Side-chain changes in a minibinder designed against a Lewinellaceae hydroxylase-family protein

The target is a Lewinellaceae protein, or possibly one domain of it, annotated as a member of the biopterin-dependent aromatic amino acid hydroxylase family. The site is formed largely by loops, with some helical surface, and mixes hydrophobic and charged side chains. All structures and effects described here are computed, and no binding has been measured.

Target sequence: MFLKQEYNRYSPQDHETWSILFRRQRDTVVKSASAAYQDGYNKLAIDPDKIVQVETFNEVLRSYCGWTIRGVSGLVPNKEFFDMLINRQFPVTVFIRKREELDYAKQPDIFHDVIGHVPMLLNEVFVSFIVDFSRISRRYLHHPKAVDYLSRLYWFTLEMGLITEENKIKPYGGAIITSKDEINNIRSDISKKHQFDIWKLINTPIKLMIQTEYFIIQNYNQLFNSLKDLERILQEEFTPSPAV

Starting design, a 75-residue minibinder: MEEVLKELLEIYKNIPEDATPEEVDEVIDRFLEIISKYPEDEEEFEEVLFAFINNGGSLSIARYVFRKYKEKKKK

The predicted pose of the binder on its target:
């Protein structure tokens, strides 16, 4: 589950892959991403030429927002995943995709996990949503239907979330930000863009390929404020596990 | 369906904590093989994967298995 990053094991090609991905995403991230993402991205000043080093990066990240990143095997059980988020530890894989996979990684890699998600950790309202969502989720993991609702909320926000800024739709979701295909898909008329509504969201299926539906918030408080309704929904349908 | 799901979950639980990306890729290929024996259409294939997810399986694995399924079908 937890993996130490053995930084000296990265080859020159691994760092070059990071640099190519970083520079390609820089050109799209600056222009396309939400203001909150751009703010965190710019403040963190992540090195474009070398894979992030977890230990030294955590000094910078902790100073900005009190979070750390922590290396994991990428097969983190849901319980441990939410426990990490509750404790302001963001799980990251410690491998980088192969050069052949530049356009699409088979699994989330360190580029996806860090570049896609970590800049948003500098936004306190978004973090409040993540932490409280995780506390709620932790109590319902033994109910497959509850996991379905929670997975949909996670997916349509942290991974695929969209926000309206100055009448434009901007991604804040990590999977969109790190995927050319998803960035292009949010711009097309084929995909449905719904105003955020927790009831509609938990009843909207995830697609295992390119998404056909997305949810747009007007501000990050909308996410945080929806958690009262989420918890009410879960309490009415399911018996929670004991607190703690 | 239920027997397929149980097999997938057992394989998933037995993935080593220190599994390499290559070892995870082998699991993905094994999942594709198992599921392809029974469901014939895309909808049934996806239904098995969502049952896996909803019973504690990995969304990432399910997505990559489905992607490989779609790539194979194009050929």
């Amino acid at each position: 589950m937890f993996l130490k990053q053995e930084y000296n094991r990265y080859s020159p090609q691994d760092h070059e892959t990071w640099s190519i991905l970083f520079r390609r995403q820089r050109d799209t991230v600056v222009k396309s991403a939400s203001a909150a993402y751009q703010d965190g991205y710019n403040k963190l000043a992540i090195d474009p030429d070398k894979i992030v080093q977890v230990e030294t990066f955590n000094e910078v990240l902790r100073s900005y927002c009190g979070w750390t990143i922590r290396g994991v095997s990428g097969l983190v059980p849901n319980k441990e995943f939410f426990d990490m988020l509750i404790n302001r530890q963001f799980p990251v894989t410690v491998f980088i995709r192969k050069r052949e996979e530049l356009d699409y990684a088979k699994q989330p890699d360190i580029f996806h996990d860090v570049i896609g998600h970590v800049p948003m950790l500098l936004n306190e309202v978004f973090v409040s949503f993540i932490v409280d969502f995780s506390r709620i989720s932790r109590r319902y993991l033994h109910h497959p239907k509850a996991v379905d609702y929670l997975s949909r909320l996670y997916w349509f926000t942290l991974e695929m979330g969209l926000i309206t800024e100055e009448n434009k739709i901007k991604p804040y979701g990590g999977a969109i930000i790190t995927s050319k295909d998803e960035i292009n898909n949010i711009r097309s008329d084929i995909s449905k863009k719904h105003q955020f509504d927790i009831w509609k969201l938990i009843n909207t299926p995830i697609k295992l390929m390119i998404q056909t539906e997305y949810f747009i918030i007007q501000n990050y408080n909308q996410l945080f404020n929806s958690l009262k309704d989420l918890e009410r929904i879960l309490q009415e349908e399911f018996t929670p596990s004991p607190a703690v | 369906m239920e027997e397929v799901l149980k097999e997938l979950l057992e394989i998933y639980k037995n993935i080593p904590e220190d599994a390499t990306p290559e070892e995870v890729d082998e699991v993905i290929d094994r999942f594709l093989e198992i599921i392809s024996k029974y469901p014939e259409d895309e909808e049934e294939f996806e239904e098995v994967l969502f049952a896996f997810i909803n019973n504690g399986g990995s969304l990432s694995i399910a997505r990559y298995v489905f992607r490989k399924y779609k790539e194979k079908k194009k050929k």

In the starting model, the binder's third helix rests on target Ile206 and Leu208 and reaches Asp148. Its fourth helix runs past target Leu75, Trp155 and the loop from Tyr104 to Pro108. Each round alters the best design so far and is compared with it. All changes are in the binder.

Round 1 makes K68R in the fourth helix, where Lys68 sits close to the like charge of target Lys106. With this swap the design ends up a much stronger predicted binder, and the change is kept. Arg68 hydrogen-bonds to the backbone of target Lys106, and binder Glu46 gains a salt bridge with target Lys207. The charge at position 68 is unchanged, so the benefit probably comes from arginine's longer reach and broader hydrogen-bonding group.

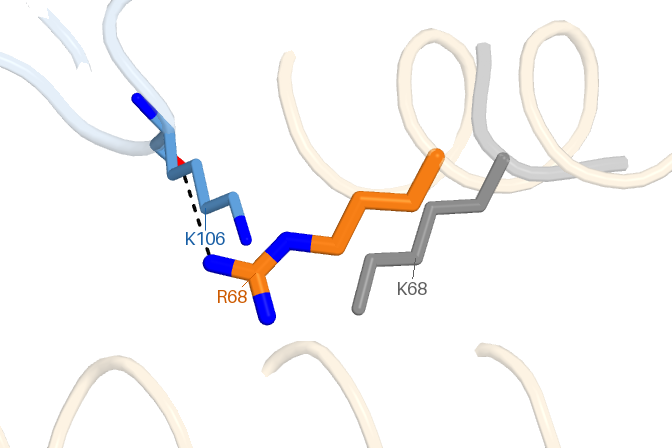
K68R beside target Lys106, with the old side chain in gray, the new one in orange and target residues in blue. Throughout, dashed lines are the polar contacts of just the one model drawn; the text goes by what most predictions agree on, which may be fewer bonds.

Round 2 makes F50T in the third helix, where Phe50 lies against target Ile206 and Leu208. If this change is made, the binder is predicted to bind much worse, and it is dropped. The variant has no reliable placement on the target. In this design, the ring probably supplies hydrophobic contact that a small, polar threonine cannot replace.

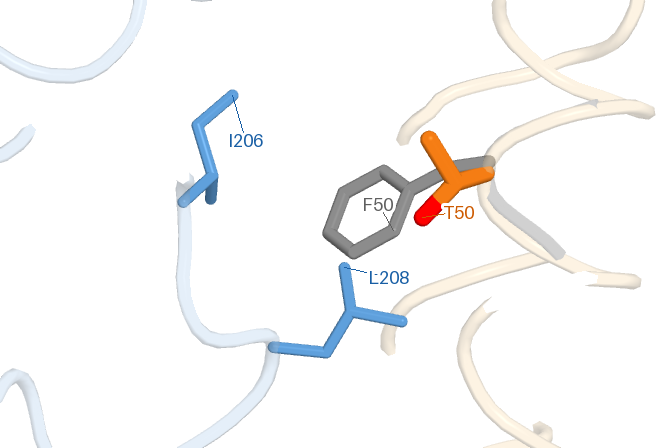
F50T, laid onto the earlier pose, with target Ile206 and Leu208.

Round 3 makes N54E/E71Y. Asn54, in the third helix, touches target Pro144 and Asp148, and Glu71, in the fourth, touches target Tyr104. The pair is flagged as probably far looser than the best design so far and is set aside. Tyr71 still meets target Tyr104, while Glu54 lies near the like charge of target Asp148. Repulsion in this pose is a plausible cost, although the two changes are not separated.

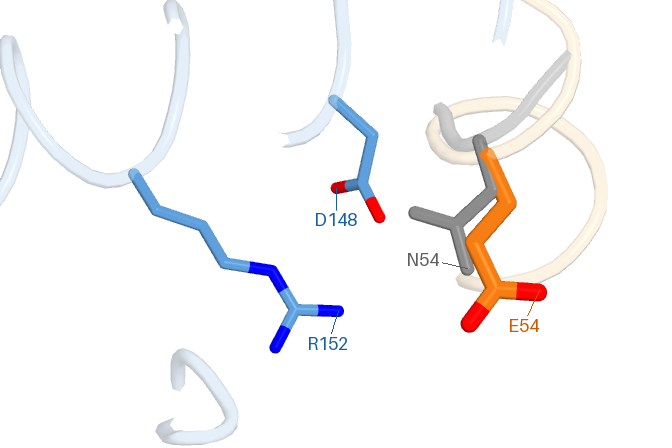
N54E with target Asp148 and Arg152.

Round 4 makes F50T/R63E/E71Y. Phe50 covers target Ile206 and Leu208, Arg63 in the fourth helix rests on target Trp155, and Glu71 meets target Tyr104. Swapping in all three gives a much weaker predicted binder, which is discarded. The pose shifts, Tyr71 moves to target Glu101 and Lys106, and Thr50 and Glu63 only graze the target. Thinner packing at these two positions may explain the loss, and an acid at 63 may also be ill suited to the nearby target Glu159.

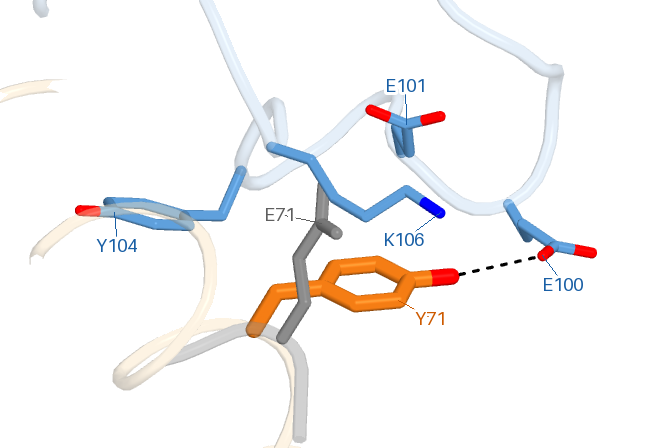
E71Y with target Glu100, Glu101, Tyr104 and Lys106.

Round 5 makes F50T/N54E/S58Q. Phe50 again starts on target Ile206 and Leu208, and Asn54 on target Pro144 and Asp148. Ser58, in the loop before the fourth helix, just brushes target Gly74. If these changes are made, the binder is expected to bind better, and all three are carried forward. In a shifted pose, Gln58 hydrogen-bonds to the backbone of target Val76 and rests on Asn78. Glu54 forms a salt bridge with target Arg152, binder Glu46 bonds to the backbone of target Met209, and Thr50 only skims target Ile206. The new polar contacts seem to support a seating that no longer needs the phenylalanine. S58Q is the only change not seen in an earlier setback, but it is never tested alone, so the credit belongs to the combination.

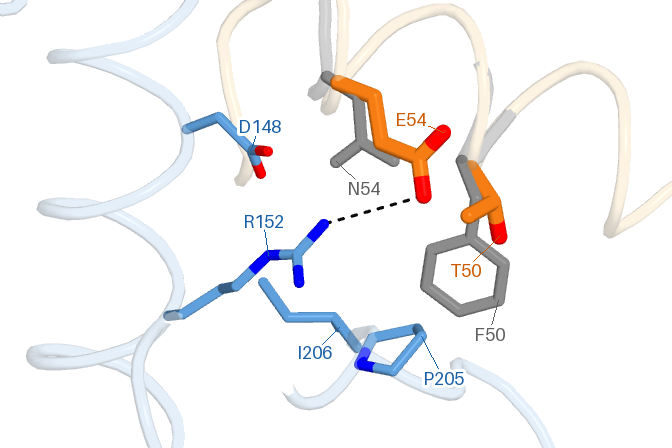
N54E and F50T with target Asp148, Arg152, Pro205 and Ile206.

Round 6 makes R63S/K70V/E71D along the fourth helix. Arg63 now pairs with target Glu159 as well as touching Trp155, Lys70 lies on target Tyr104, and Glu71 touches target Lys106 close to the like charge of Glu101. The set is flagged as probably looser and is not kept. Ser63 loses the salt bridge and only grazes target Leu208, Val70 finds no steady partner, and Asp71 stays on target Lys106. The shorter side chains at 63 and 70 probably fail to span the gap.

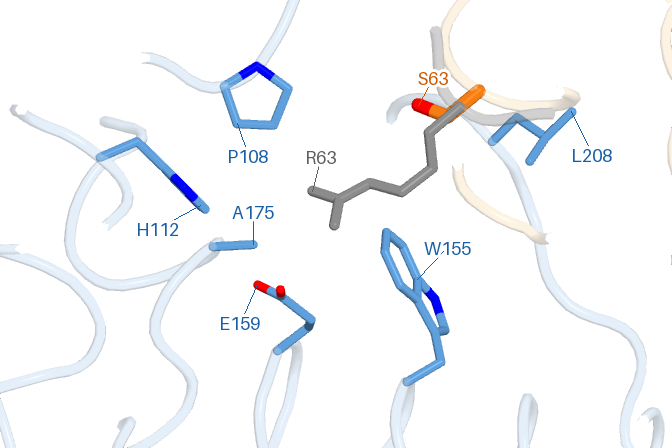
R63S with target Pro108, His112, Trp155, Glu159, Ala175 and Leu208.

Round 7 makes P21L/E46P. Pro21, in the second helix, touches target Ser73, and Glu46, in the third, lies against target Leu208 and Met209 and hydrogen-bonds to their backbone. These swaps leave a much weaker predicted binder and are dropped. No trustworthy pose emerges. Proline cannot make the glutamate's hydrogen bonds and tends to distort a helix, which makes E46P the likelier cause, though P21L may contribute.

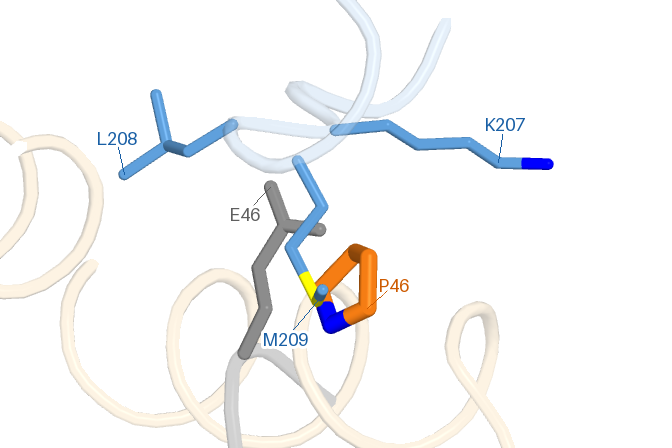
E46P with target Lys207, Leu208 and Met209.

Round 8 makes E54K/E71K, two charge reversals. Glu54 touches target Asp148 and pairs with Arg152, while Glu71 touches target Lys106 near Glu101. If both are made, predicted binding is worse, so neither is retained. Lys54 forms a salt bridge with target Asp148 instead, and Lys71 rests on target Tyr104. The pose shifts, however, and binder Glu42 and Glu46 lose contacts with target Met209. The new ion pair apparently does not repay what is lost in reseating the binder.

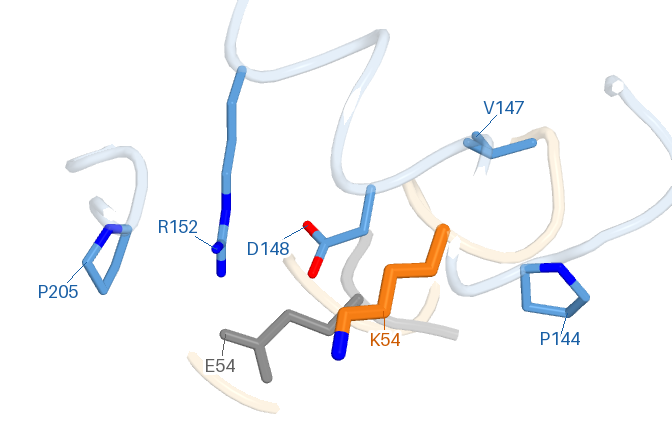
E54K with target Pro144, Val147, Asp148, Arg152 and Pro205.

Round 9 makes V24F/L49Y. Val24, in the second helix, sits against target Leu75, and Leu49, in the third, against target Leu208. This variant is flagged as probably far looser and is rejected. It cannot be placed on the target with confidence. Either aromatic ring may be too bulky for a space that fits an aliphatic side chain.

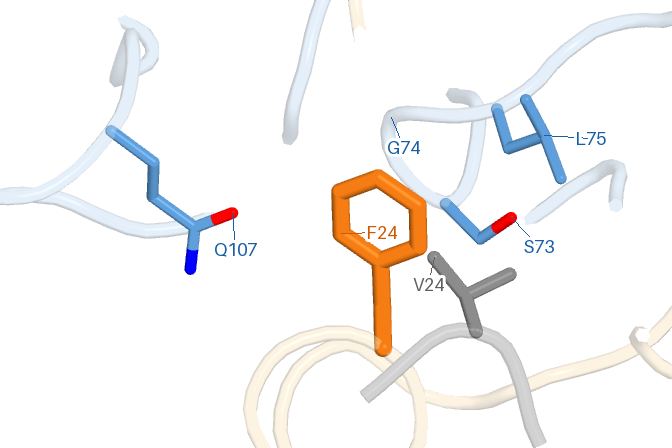
V24F with target Ser73, Gly74, Leu75 and Gln107.

Round 10 makes I53V in the third helix, where Ile53 lightly touches target Asp148, Ser151 and Ile206. Swapping in valine yields a much weaker predicted binder, and isoleucine stays. Val53 grazes only target Asp148, and binder Gln58 and Tyr64 lose their contacts with target Asn78 and Gly74, respectively. Such light contacts do not readily explain so large a loss, but the extra carbon may help seat the helix.

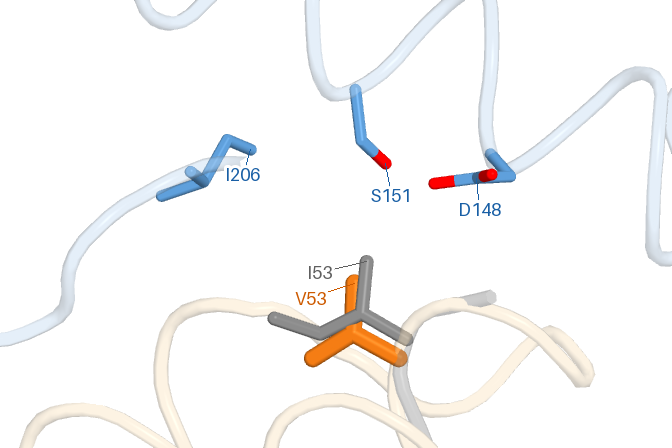
I53V with target Asp148, Ser151 and Ile206.

Round 11 makes E43I/R63Y/F66Y. Glu43, in the third helix, touches target Met209, Arg63 engages target Trp155 and Glu159, and Phe66, in the fourth helix, covers target Leu208 and Met209. If all three are made, the binder is expected to bind much worse, and the set is dropped. Tyr66 keeps the same partners, Ile43 has no steady one, and Tyr63 meets target Trp155 and Leu208 without the salt bridge. Binder Glu42 and Glu46 also lose contacts with target Met209. A weakened hold on that loop may be responsible, but no single change can be blamed.

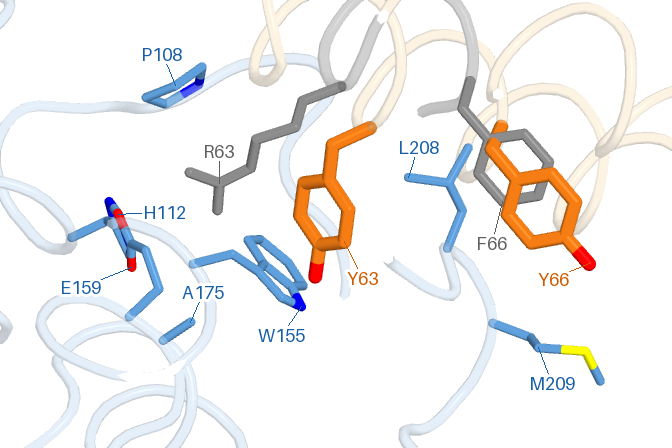
R63Y and F66Y with target Pro108, His112, Trp155, Glu159, Ala175, Leu208 and Met209.

Round 12 makes P21K/E71Y. Pro21 touches target Ser73, and Glu71 lies on target Lys106 beside the like charge of Glu101. The pair is flagged as probably tighter than the best design so far, and both changes are kept. Lys21 rests on target Phe95, and Tyr71 spreads across target Glu101, Tyr104 and Lys106. Binder Ala19 and Arg68 gain hydrogen bonds to target Ser73 and Gln107, respectively. Replacing a repelled acid with a broad ring plausibly helps. However, E71Y also appears in the setbacks of rounds 3 and 4, so any benefit may depend on this pose or on Lys21.

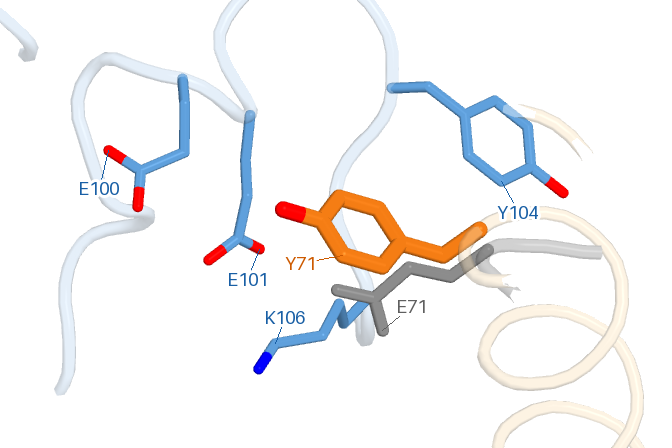
E71Y with target Glu100, Glu101, Tyr104 and Lys106.

Round 13 makes L49Y/I61L. Leu49 contacts target Leu208, and Ile61, in the fourth helix, contacts target Leu75. With these swaps the design ends up a much weaker predicted binder and is discarded. Its position on the target is uncertain. L49Y is shared with round 9, which suggests that tyrosine crowds this spot, although it is accompanied by another change both times.

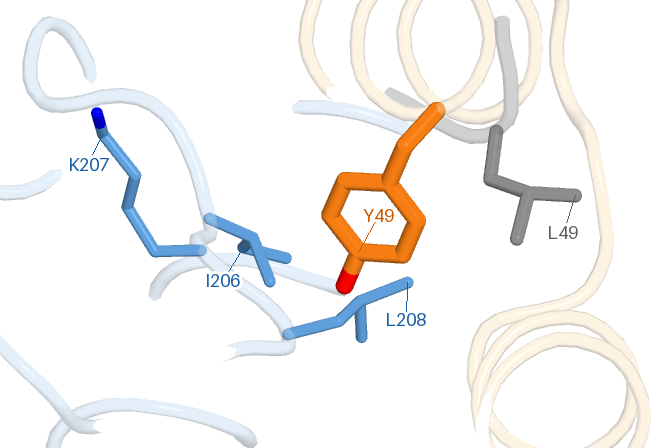
L49Y, laid onto the earlier pose, with target Ile206, Lys207 and Leu208.

Round 14 makes A19P/R63W. Ala19, in the loop before the second helix, hydrogen-bonds through its backbone to target Met1 and Ser73. Arg63 lies on target Trp155 and pairs with Glu159. If both changes are made, the binder is predicted to bind about equally well, and the best design so far stands. Pro19 keeps the backbone bonds and adds contact with target Pro77. Trp63 touches target Pro108, Trp155, Glu159, Ala175 and Leu208. The broader packing may offset the lost salt bridge.

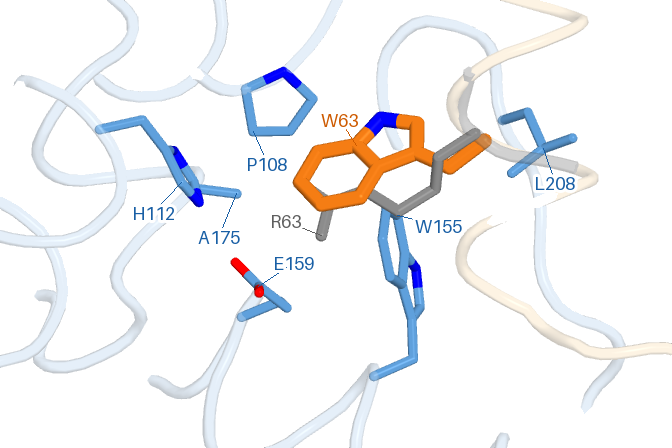
R63W with target Pro108, His112, Trp155, Glu159, Ala175 and Leu208.

Round 15 makes E43I/L59Q/K74W. Glu43 touches target Met209, while in the fourth helix Leu59 rests on target Trp155 and Ile206 and Lys74 on target Tyr104. The variant is flagged as probably far looser and is not kept. No dependable pose is found. A polar amide against hydrophobic target residues is a likely cost, though E43I also features in the loss of round 11 and K74W is not tested separately.

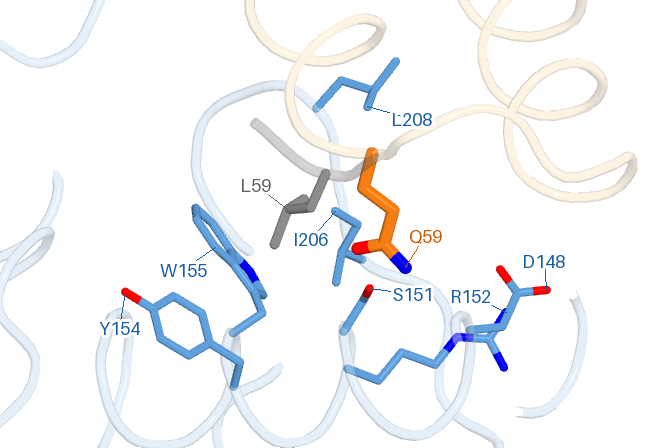
L59Q with target Asp148, Ser151, Arg152, Tyr154, Trp155, Ile206 and Leu208.

The best design overall comes from round 12 and carries P21K/F50T/N54E/S58Q/K68R/E71Y. Its interface is modelled with confidence, and it is predicted to bind far better than the starting design.

Final design: MEEVLKELLEIYKNIPEDATKEEVDEVIDRFLEIISKYPEDEEEFEEVLTAFIENGGQLSIARYVFRRYKYKKKK

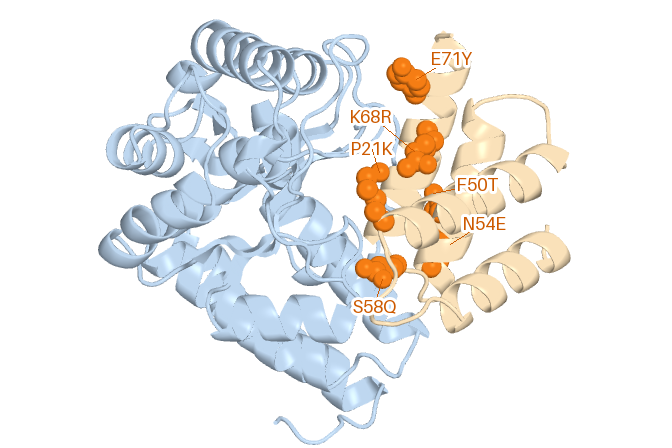
The final complex, with the target in pale blue, the binder in pale orange and the side chains that differ from the start as orange spheres.

The predictions favor a binder that covers the target's hydrophobic residues with closely fitted side chains. Binder Ile15, Val24 and Ile61 meet target Leu75, binder Leu49 and Phe66 meet target Leu208, binder Ile53 meets target Ile206, and binder Leu59 meets both Ile206 and Trp155. Shortening Ile53 is strongly disfavored, as are the combinations that put aromatic rings at 24 or 49 or a polar residue at 59.

Around these contacts, the predictions favor polar side chains that reach the target's loops, often at the backbone: binder Glu46 at target Leu208 and Met209, binder Gln58 at target Val76, and binder Arg68 near target Lys106 and Gln107. Arginine at 68 is the one gain traced to a single change. Binder position 63 suits an arginine paired with target Glu159, and tryptophan is tolerated there alongside A19P. Thr50 and Glu54 are favored only together with Gln58, and Tyr71 only in the later pose with Lys21. Proline at 46 and shorter side chains at 63 and 70 are best avoided, although these too are tested only in combination.